The binder covered a patch of helices, strands and loops on a DUF3841 domain-containing protein, a surface rich in aromatic side chains with charged groups scattered among them. All structures and binding outcomes described here were predicted by computer, and none came from an assay.

Target sequence: MKVDKTVTMWSGQQEIVMDTLNKTGRYVVKKSYVEDKYKETAWIFREAYQYLAQCAKELIPKPADAESPIWNYKYAHHIYGSEGMYYLELGIPKEKLIIFDTRKWNRILNLNYVGKSEQEEEEFQKWIEKRGIRDNLDIFSTSFYPIEKQEIKKSWSNLLEVPVEDDEYIQGMTWELKKEWIQKIEKAQAL

Starting minibinder, 94 residues: GSFFEDEVNPGLTLESQYDLVGMFLRILLKKGEKNKDSGKFNRLFKEWKEKAEEFEKVYKEIEAEKDEKKKWKKNIKLIKIFKEVFEIFAEIMQ

Co-folded model of the target and the binder:
């Protein structure tokens, strides 16, 4: 019986991931993504990735052996691949997929406020300007703005609480990849 | 497995990479105010700026490119350059 509750998404993966899927049928990321590599620069990414990972495991149970999310996208052209990457069309069970607006995720990666609208984001910008803050980065890079930092971090809940309304901006994550999810494989290097 | 550690993370987009390079510049400019006499900082920041300029050039080429296959090739190049921009940034921040 075909499962009616799958969502078609695309993911770009390296050959080692494909080898693992062919060998065992399953792939997870086994390394802590941020802390092992980024050392003194980890604070830049820690807030964003830790926020998403914590929220995601509350929505979809994290397998014990998965340490980091696996990214996927609504369309193949959203994947900006590296040499040798495989472009995978995936039928992902809906209950294993978390989707969000890539524009909101981009704002979180840059330590910005995430409004429900552009107007709300403009209102936040005016609010911090009245408080003498010209560069939003100072809110995270110094200890002088704890109230403003809290407001920014609180706004990040809009990533997962506000539905994505435009399919062009759908990005998603899963905790794993499975071979049986693969519907189509394209090789980026075939060009 | 496309992770920032091994290669440019697919969770990043073209726009997010560009915005991150801008954020790195702002961090480095502030650090430079306290390190204007450091030969090590000045040498590495010069290297970083050269790579960031290379990044911006390829980014603009991608924006102007209409052929999707050529965009793919340029995007592969951009991701490699971004990794270099980040690695120099990380070295400066050590």
């Amino acid at each position: 019986m075909k499962v009616d509750k799958t969502v078609t998404m695309w993911s770009g993966q390296q050959e080692i991931v494909m080898d693992t899927l062919n060998k065992t049928g399953r792939y997870v990321v086994k390394k802590s993504y941020v802390e092992d590599k980024y050392k003194e620069t980890a604070w830049i990414f820690r807030e964003a990735y830790q926020y998403l990972a914590q929220c995601a495991k509350e929505l979809i149970p994290k397998p014990a052996d998965a340490e980091s999310p696996i990214w996927n996208y609504k369309y193949a052209h959203h994947i900006y691949g590296s040499e040798g990457m495989y472009y995978l069309e995936l039928g992902i069970p809906k209950e294993k997929l978390i989707i969000f607006d890539t524009r909101k995720w981009n704002r979180i990666l840059n330590l910005n406020y995430v409004g429900k609208s552009e107007q709300e984001e403009e209102e936040f910008q005016k609010w911090i300007e009245k408080r003498g803050i010209r560069d939003n980065l100072d809110i995270f890079s110094t200890s002088f703005y704890p109230i403003e930092k809290q407001e920014i971090k609180k706004s990040w809940s809009n990533l997962l609480e506000v539905p994505v309304e435009d399919d062009e901006y759908i990005q998603g994550m899963t905790w794993e990849l499975k071979k049986e999810w693969i519907q189509k494989i394209e090789k980026a290097q075939a060009l | 497995g496309s992770f920032f550690e091994d290669e440019v993370n697919p969770g990043l987009t073209l726009e997010s990479q560009y915005d991150l390079v801008g954020m790195f510049l702002r961090i480095l400019l502030k650090k430079g105010e306290k390190n204007k006499d450091s030969g090590k900082f000045n040498r590495l920041f010069k290297e970083w700026k050269e790579k960031a300029e290379e990044f911006e050039k390829v980014y603009k080429e991608i924006e102007a490119e209409k052929d999707e296959k050529k965009k793919w090739k340029k995007n592969i190049k951009l991701i490699k350059i971004f990794k270099e921009v980040f690695e120099i940034f990380a070295e400066i921040m050590q």

At the start, the binder's first helix lay against target Tyr33, Phe45 and Trp71. Its second helix ran past target Asn106 and Leu137, while its fourth reached from target Tyr87 and Tyr80 across to Tyr38 and Thr41.

Introducing Asn9Leu into the starting design brought a large improvement in predicted binding. In the first helix, the asparagine had rested against target Trp71 and hydrogen-bonded to it, whereas leucine found no consistent partner. Nearby, binder Phe3 gained contacts with target Tyr33 and Tyr49, and binder Glu5 formed a salt bridge with target Lys37. The benefit may have been indirect, since leucine suits a helix better than asparagine does. This mutant became the current lead.

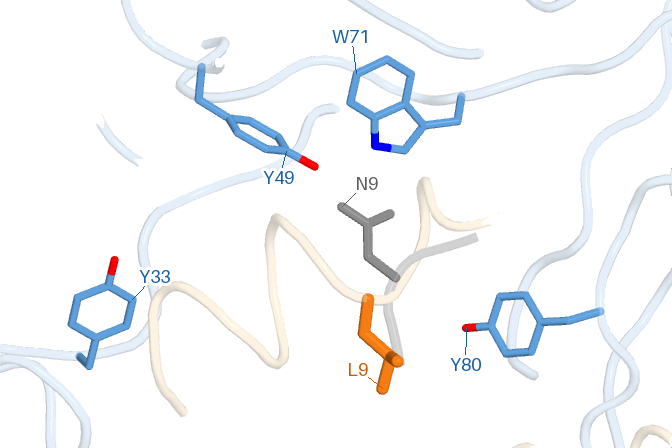
Asn9Leu, with the old side chain in gray, the new one in orange, and target Tyr33, Tyr49, Trp71 and Tyr80 in blue. Dashes in these pictures mark polar contacts in a single prediction; the text goes by what most predictions agree on, which may be fewer bonds.

The modelled interaction with the target suffered in the Glu15Asn mutant. Both side chains, on the second helix, only grazed target Asn106, so local contacts explained little. The binder shifted, however: its Phe3 lost contacts with target Tyr33 and Tyr49, and its Pro10 took up those partners. Asparagine's poorer fit in helices may have contributed. The edit was dropped.

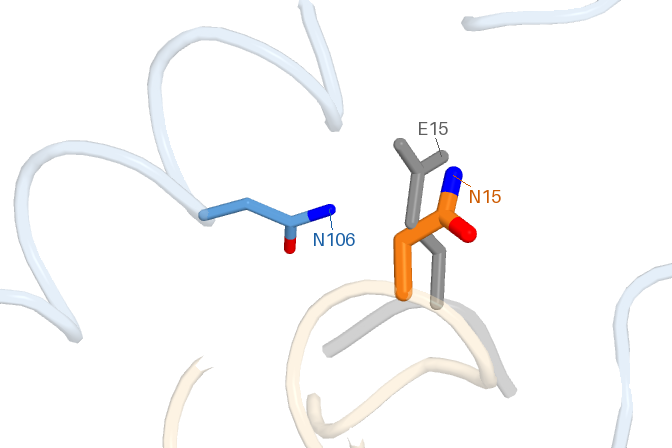
Glu15Asn, shown with target Asn106.

For Leu14Pro, the model returned improved binding to the target. Leucine had made no lasting contact, while proline settled against target His78. This position began the second helix, where proline is often well tolerated, and its rigid ring plausibly steadied the backbone while giving the histidine a compact surface to meet. The edit joined Asn9Leu in the current lead.

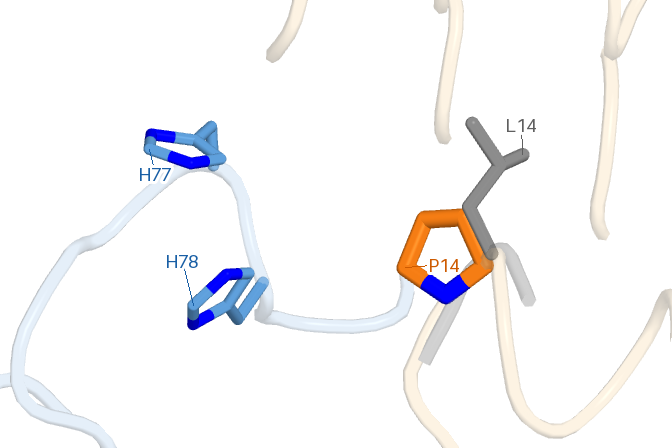
Leu14Pro, shown with target His77 and His78.

Introduced into the binder, Thr13Phe gave a predicted affinity that was severely compromised. The loop threonine had touched target Tyr73 and His78, and phenylalanine kept both and added Thr102. Contacts also rearranged near the binder's amino terminus, where Ser2 left target Tyr38 and Asp6 left Tyr33. Accommodating the larger ring may have disturbed the fit elsewhere. Threonine stayed.

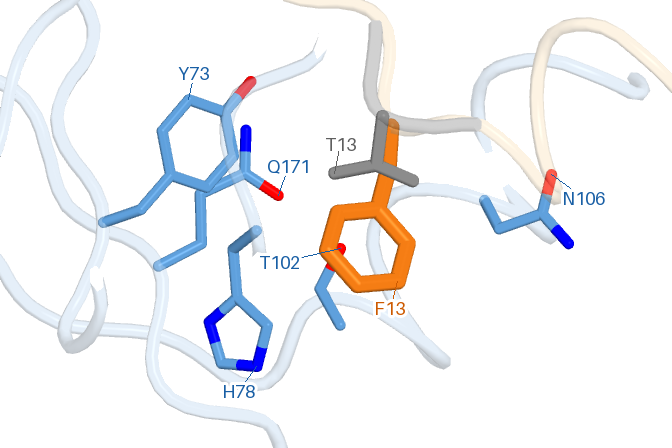
Thr13Phe among target Tyr73, His78, Thr102, Asn106 and Gln171.

Within the binder's fourth helix, Glu68Pro decreased the computed affinity for the target. Glutamate had leaned on target His77 and hydrogen-bonded to both its side chain and its backbone. Proline has no polar side-chain group and held no contact there, so losing those bonds was the likely cost. The current lead stood.

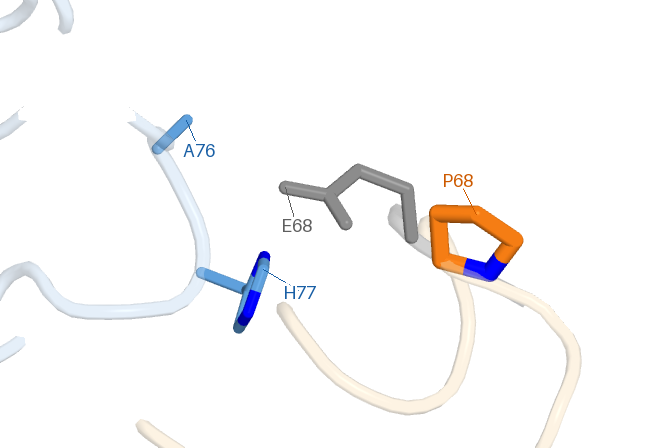
Glu68Pro beside target Ala76 and His77.

Introducing Ser2Asp produced no real shift in predicted binding. Serine, near the binder's amino terminus, had sat against target Lys37 and Tyr38, while aspartate only brushed these and Tyr33. The new negative charge formed no salt bridge with the lysine, and binder Glu87 lost its hold on target Tyr38 without evident cost. The edit was not carried forward.

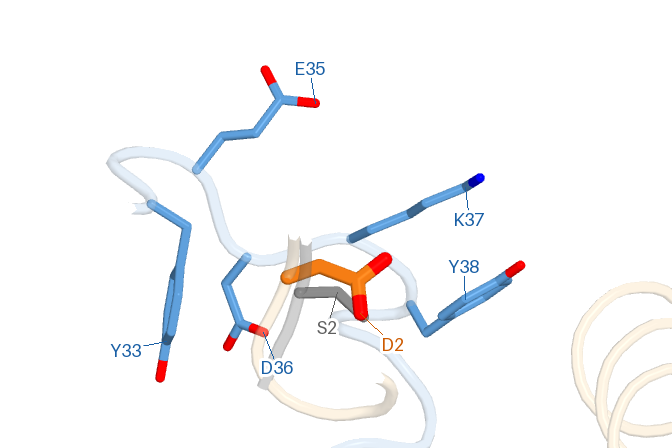
Ser2Asp with target Tyr33, Glu35, Asp36, Lys37 and Tyr38.

The computed interaction between the target and the Glu7Trp mutant suffered badly. From the first helix, glutamate had made a salt bridge with target Lys31 and hydrogen bonds with Tyr33 and Ser68. Tryptophan instead lay against target Tyr49, Ser68, Pro69 and Trp71, with a backbone hydrogen bond to the last. Broad packing apparently could not replace a well-matched polar network, and glutamate was retained.

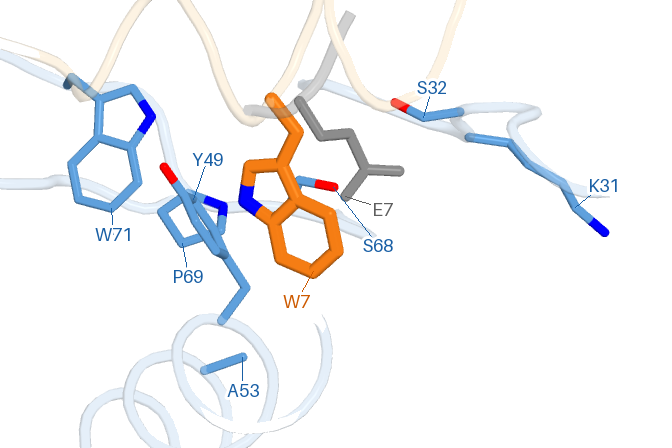
Glu7Trp with target residues including Lys31, Tyr49, Ser68, Pro69 and Trp71.

The model's output for Lys80Trp was impaired binding. Lysine on the fourth helix had paired with the negative charge of target Glu83. The neutral tryptophan gave up that salt bridge and found no stable contact in exchange, which probably accounted for the decline. The current lead was unchanged.

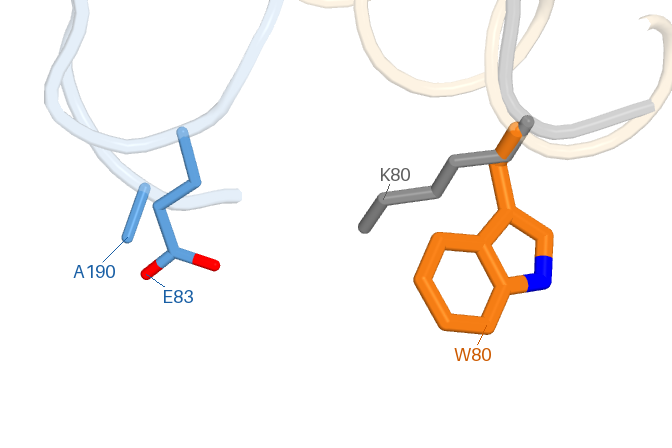
Lys80Trp, shown with target Glu83 and Ala190.

Introduced together, Glu5Leu/Glu87Phe compromised the predicted affinity. On the first helix, leucine lost the salt bridge to target Lys37 and made no regular contact. On the fourth, phenylalanine still met target Tyr38 but could not hydrogen-bond to it as glutamate had. Either lost polar interaction could have mattered, and this mutant did not separate them. Neither edit was kept.

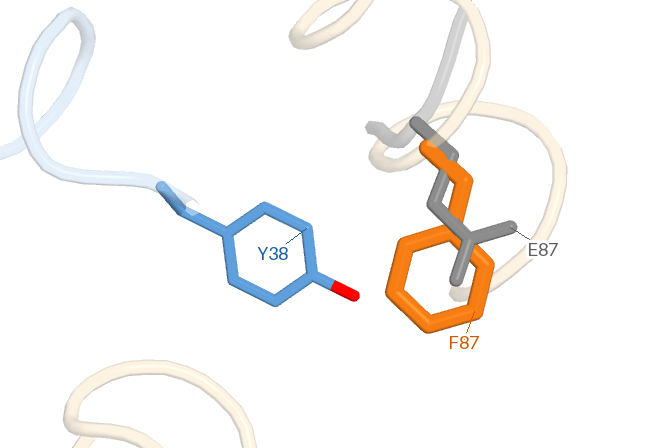
The Glu87Phe edit beside target Tyr38.

Within the first helix, Val8Tyr sharply decreased the binder's expected affinity. Valine had nestled against target Phe45 and Tyr49, with its backbone hydrogen-bonded to the latter. Tyrosine lost these contacts and merely skimmed other target residues, including Val29, Ser32 and Val34. The site seemed to suit a compact hydrophobic group and to lack room for a long aromatic one. Valine remained.

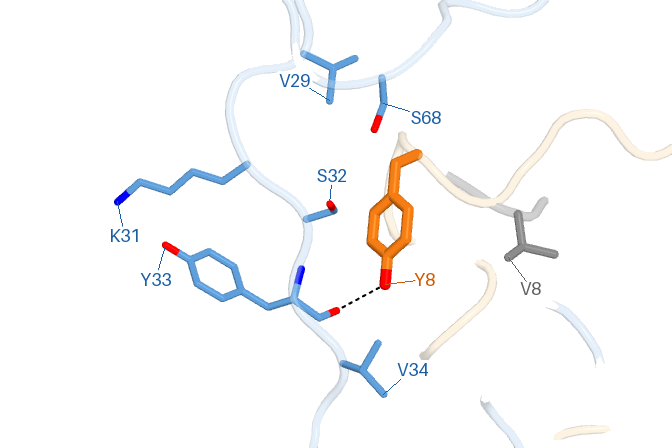
Val8Tyr, with the old binder laid onto the new pose, near target Val29, Lys31, Ser32, Tyr33, Val34 and Ser68.

Introducing Ser2Trp brought a steep decline in modelled binding. Serine had contacted target Lys37 and Tyr38, whereas tryptophan lay on Tyr38 and Phe45. Binder Phe3 meanwhile lost its packing with target Tyr33 and Arg46, as did binder Phe4 with Tyr38. Since the small aspartate had been tolerated here, the likely problem was bulk displacing these neighbours. The mutant was set aside.

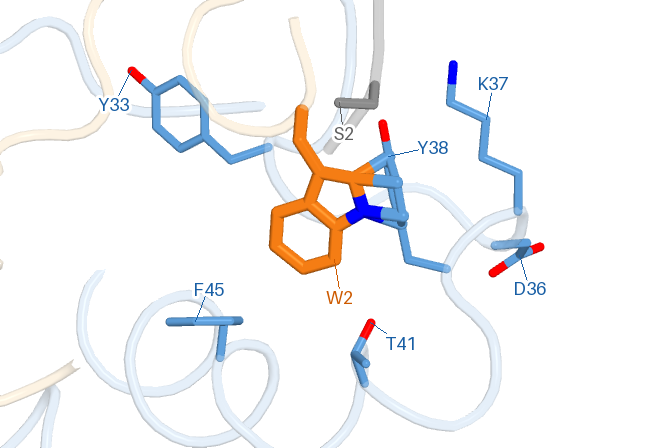
Ser2Trp with target Tyr33, Asp36, Lys37, Tyr38, Thr41 and Phe45.

The predicted interaction with the target benefited in the Asp19Leu/Trp72Ile mutant. On the second helix, aspartate had scarcely reached target Asn106 and Asn110, while leucine packed against Asn106. On the fourth, isoleucine kept tryptophan's contacts with target Ala76, His77 and Tyr87 but gave up Glu186 and Ala188. Closer packing at binder position 19 or reduced bulk at 72 might have helped, but neither edit was tried alone. Both passed into the current lead.

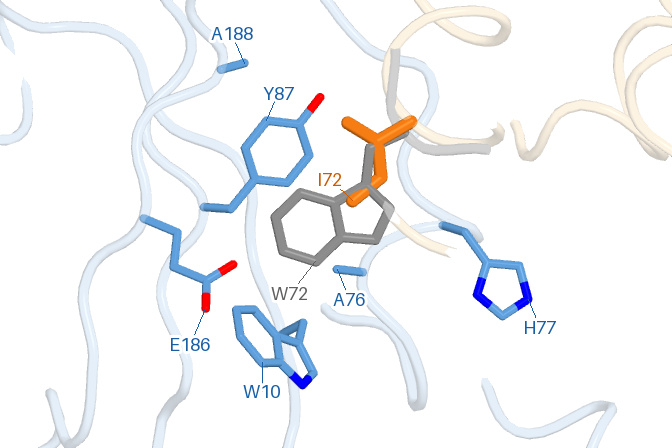
The Trp72Ile edit among target Trp10, Ala76, His77, Tyr87, Glu186 and Ala188.

For Pro14His, the model reported essentially unaltered binding. Proline's packing against target His78 gave way to a glancing contact between histidine and target His77. This cast doubt on the earlier explanation: neither the ring's rigidity nor the His78 contact seemed essential, and removing leucine may have been what counted. Proline stayed in the current lead.

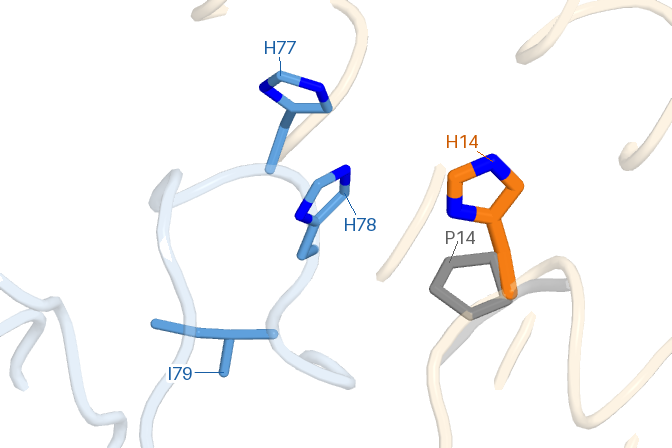
Pro14His beside target His77, His78 and Ile79.

Introduced into the fourth helix, Ile76Thr left the computed affinity about the same. Isoleucine had spanned target Gly81, Ser82 and Glu83, while the smaller, more polar threonine touched only Glu83. Elsewhere, binder Ile27 gained contact with target Ile44. This target loop apparently did not need extensive hydrophobic cover. The edit was not adopted.

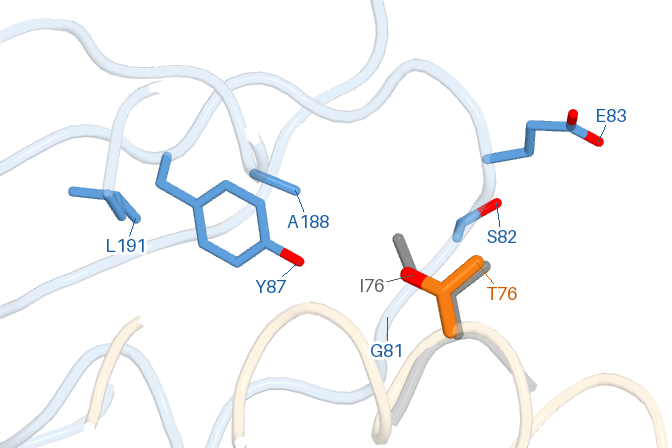
Ile76Thr with target Gly81, Ser82, Glu83, Tyr87, Ala188 and Leu191.

Within the same helix, Ala90Leu did not appreciably alter the binder's predicted affinity. Alanine already touched target Tyr38, and leucine extended that contact to Thr41. There seemed to be room for a larger side chain but no net reward for it, so the current lead kept alanine.

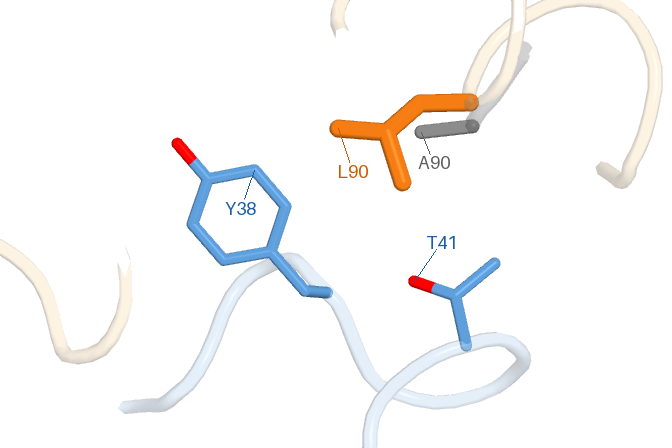
Ala90Leu beside target Tyr38 and Thr41.

The best design overall was Asn9Leu/Leu14Pro/Asp19Leu/Trp72Ile. It was predicted to bind far better than the starting design, and its interface was modelled with confidence.

Final sequence: GSFFEDEVLPGLTPESQYLLVGMFLRILLKKGEKNKDSGKFNRLFKEWKEKAEEFEKVYKEIEAEKDEKKKIKKNIKLIKIFKEVFEIFAEIMQ

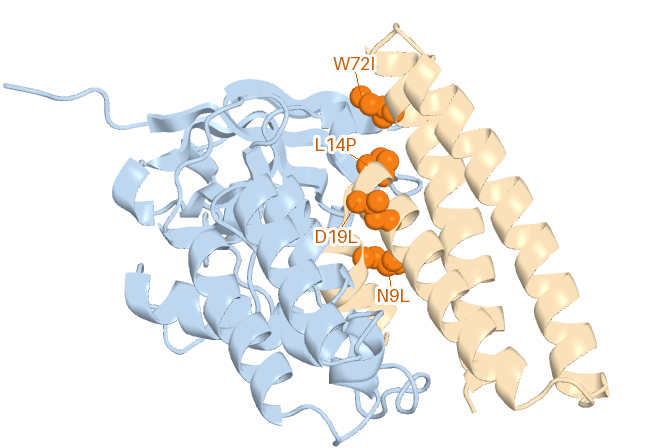
The whole final complex, with the target in pale blue, the binder in pale orange, and side chains that differ from the start as orange spheres.

Taken together, the predictions favored a binder that met the target's aromatic surface with well-fitted hydrophobic groups. In the first helix, that meant compact Val8 against target Phe45 and Tyr49, and leucine rather than asparagine at position 9, which lay on target Tyr80 in the final complex. Proline or histidine served at binder position 14, and Leu19 with Ile72 was favored as a pair. Binder Phe3, Phe4, Leu20, Phe24 and Phe86 also gathered around target Phe45, although no mutant tested them.

The predictions also favored keeping matched polar partners: binder Glu7 with target Lys31, Tyr33 and Ser68, binder Glu68 with target His77, and binder Lys80 with target Glu83. Glutamate fared better than asparagine at binder position 15, and the glutamates at 5 and 87 were better kept than jointly replaced. Binder positions 76 and 90 each tolerated the one substitution tried. The clearest thing to avoid was a large aromatic side chain at binder position 2, 7, 8 or 13, where each one tried sharply weakened predicted binding, even when it made new contacts.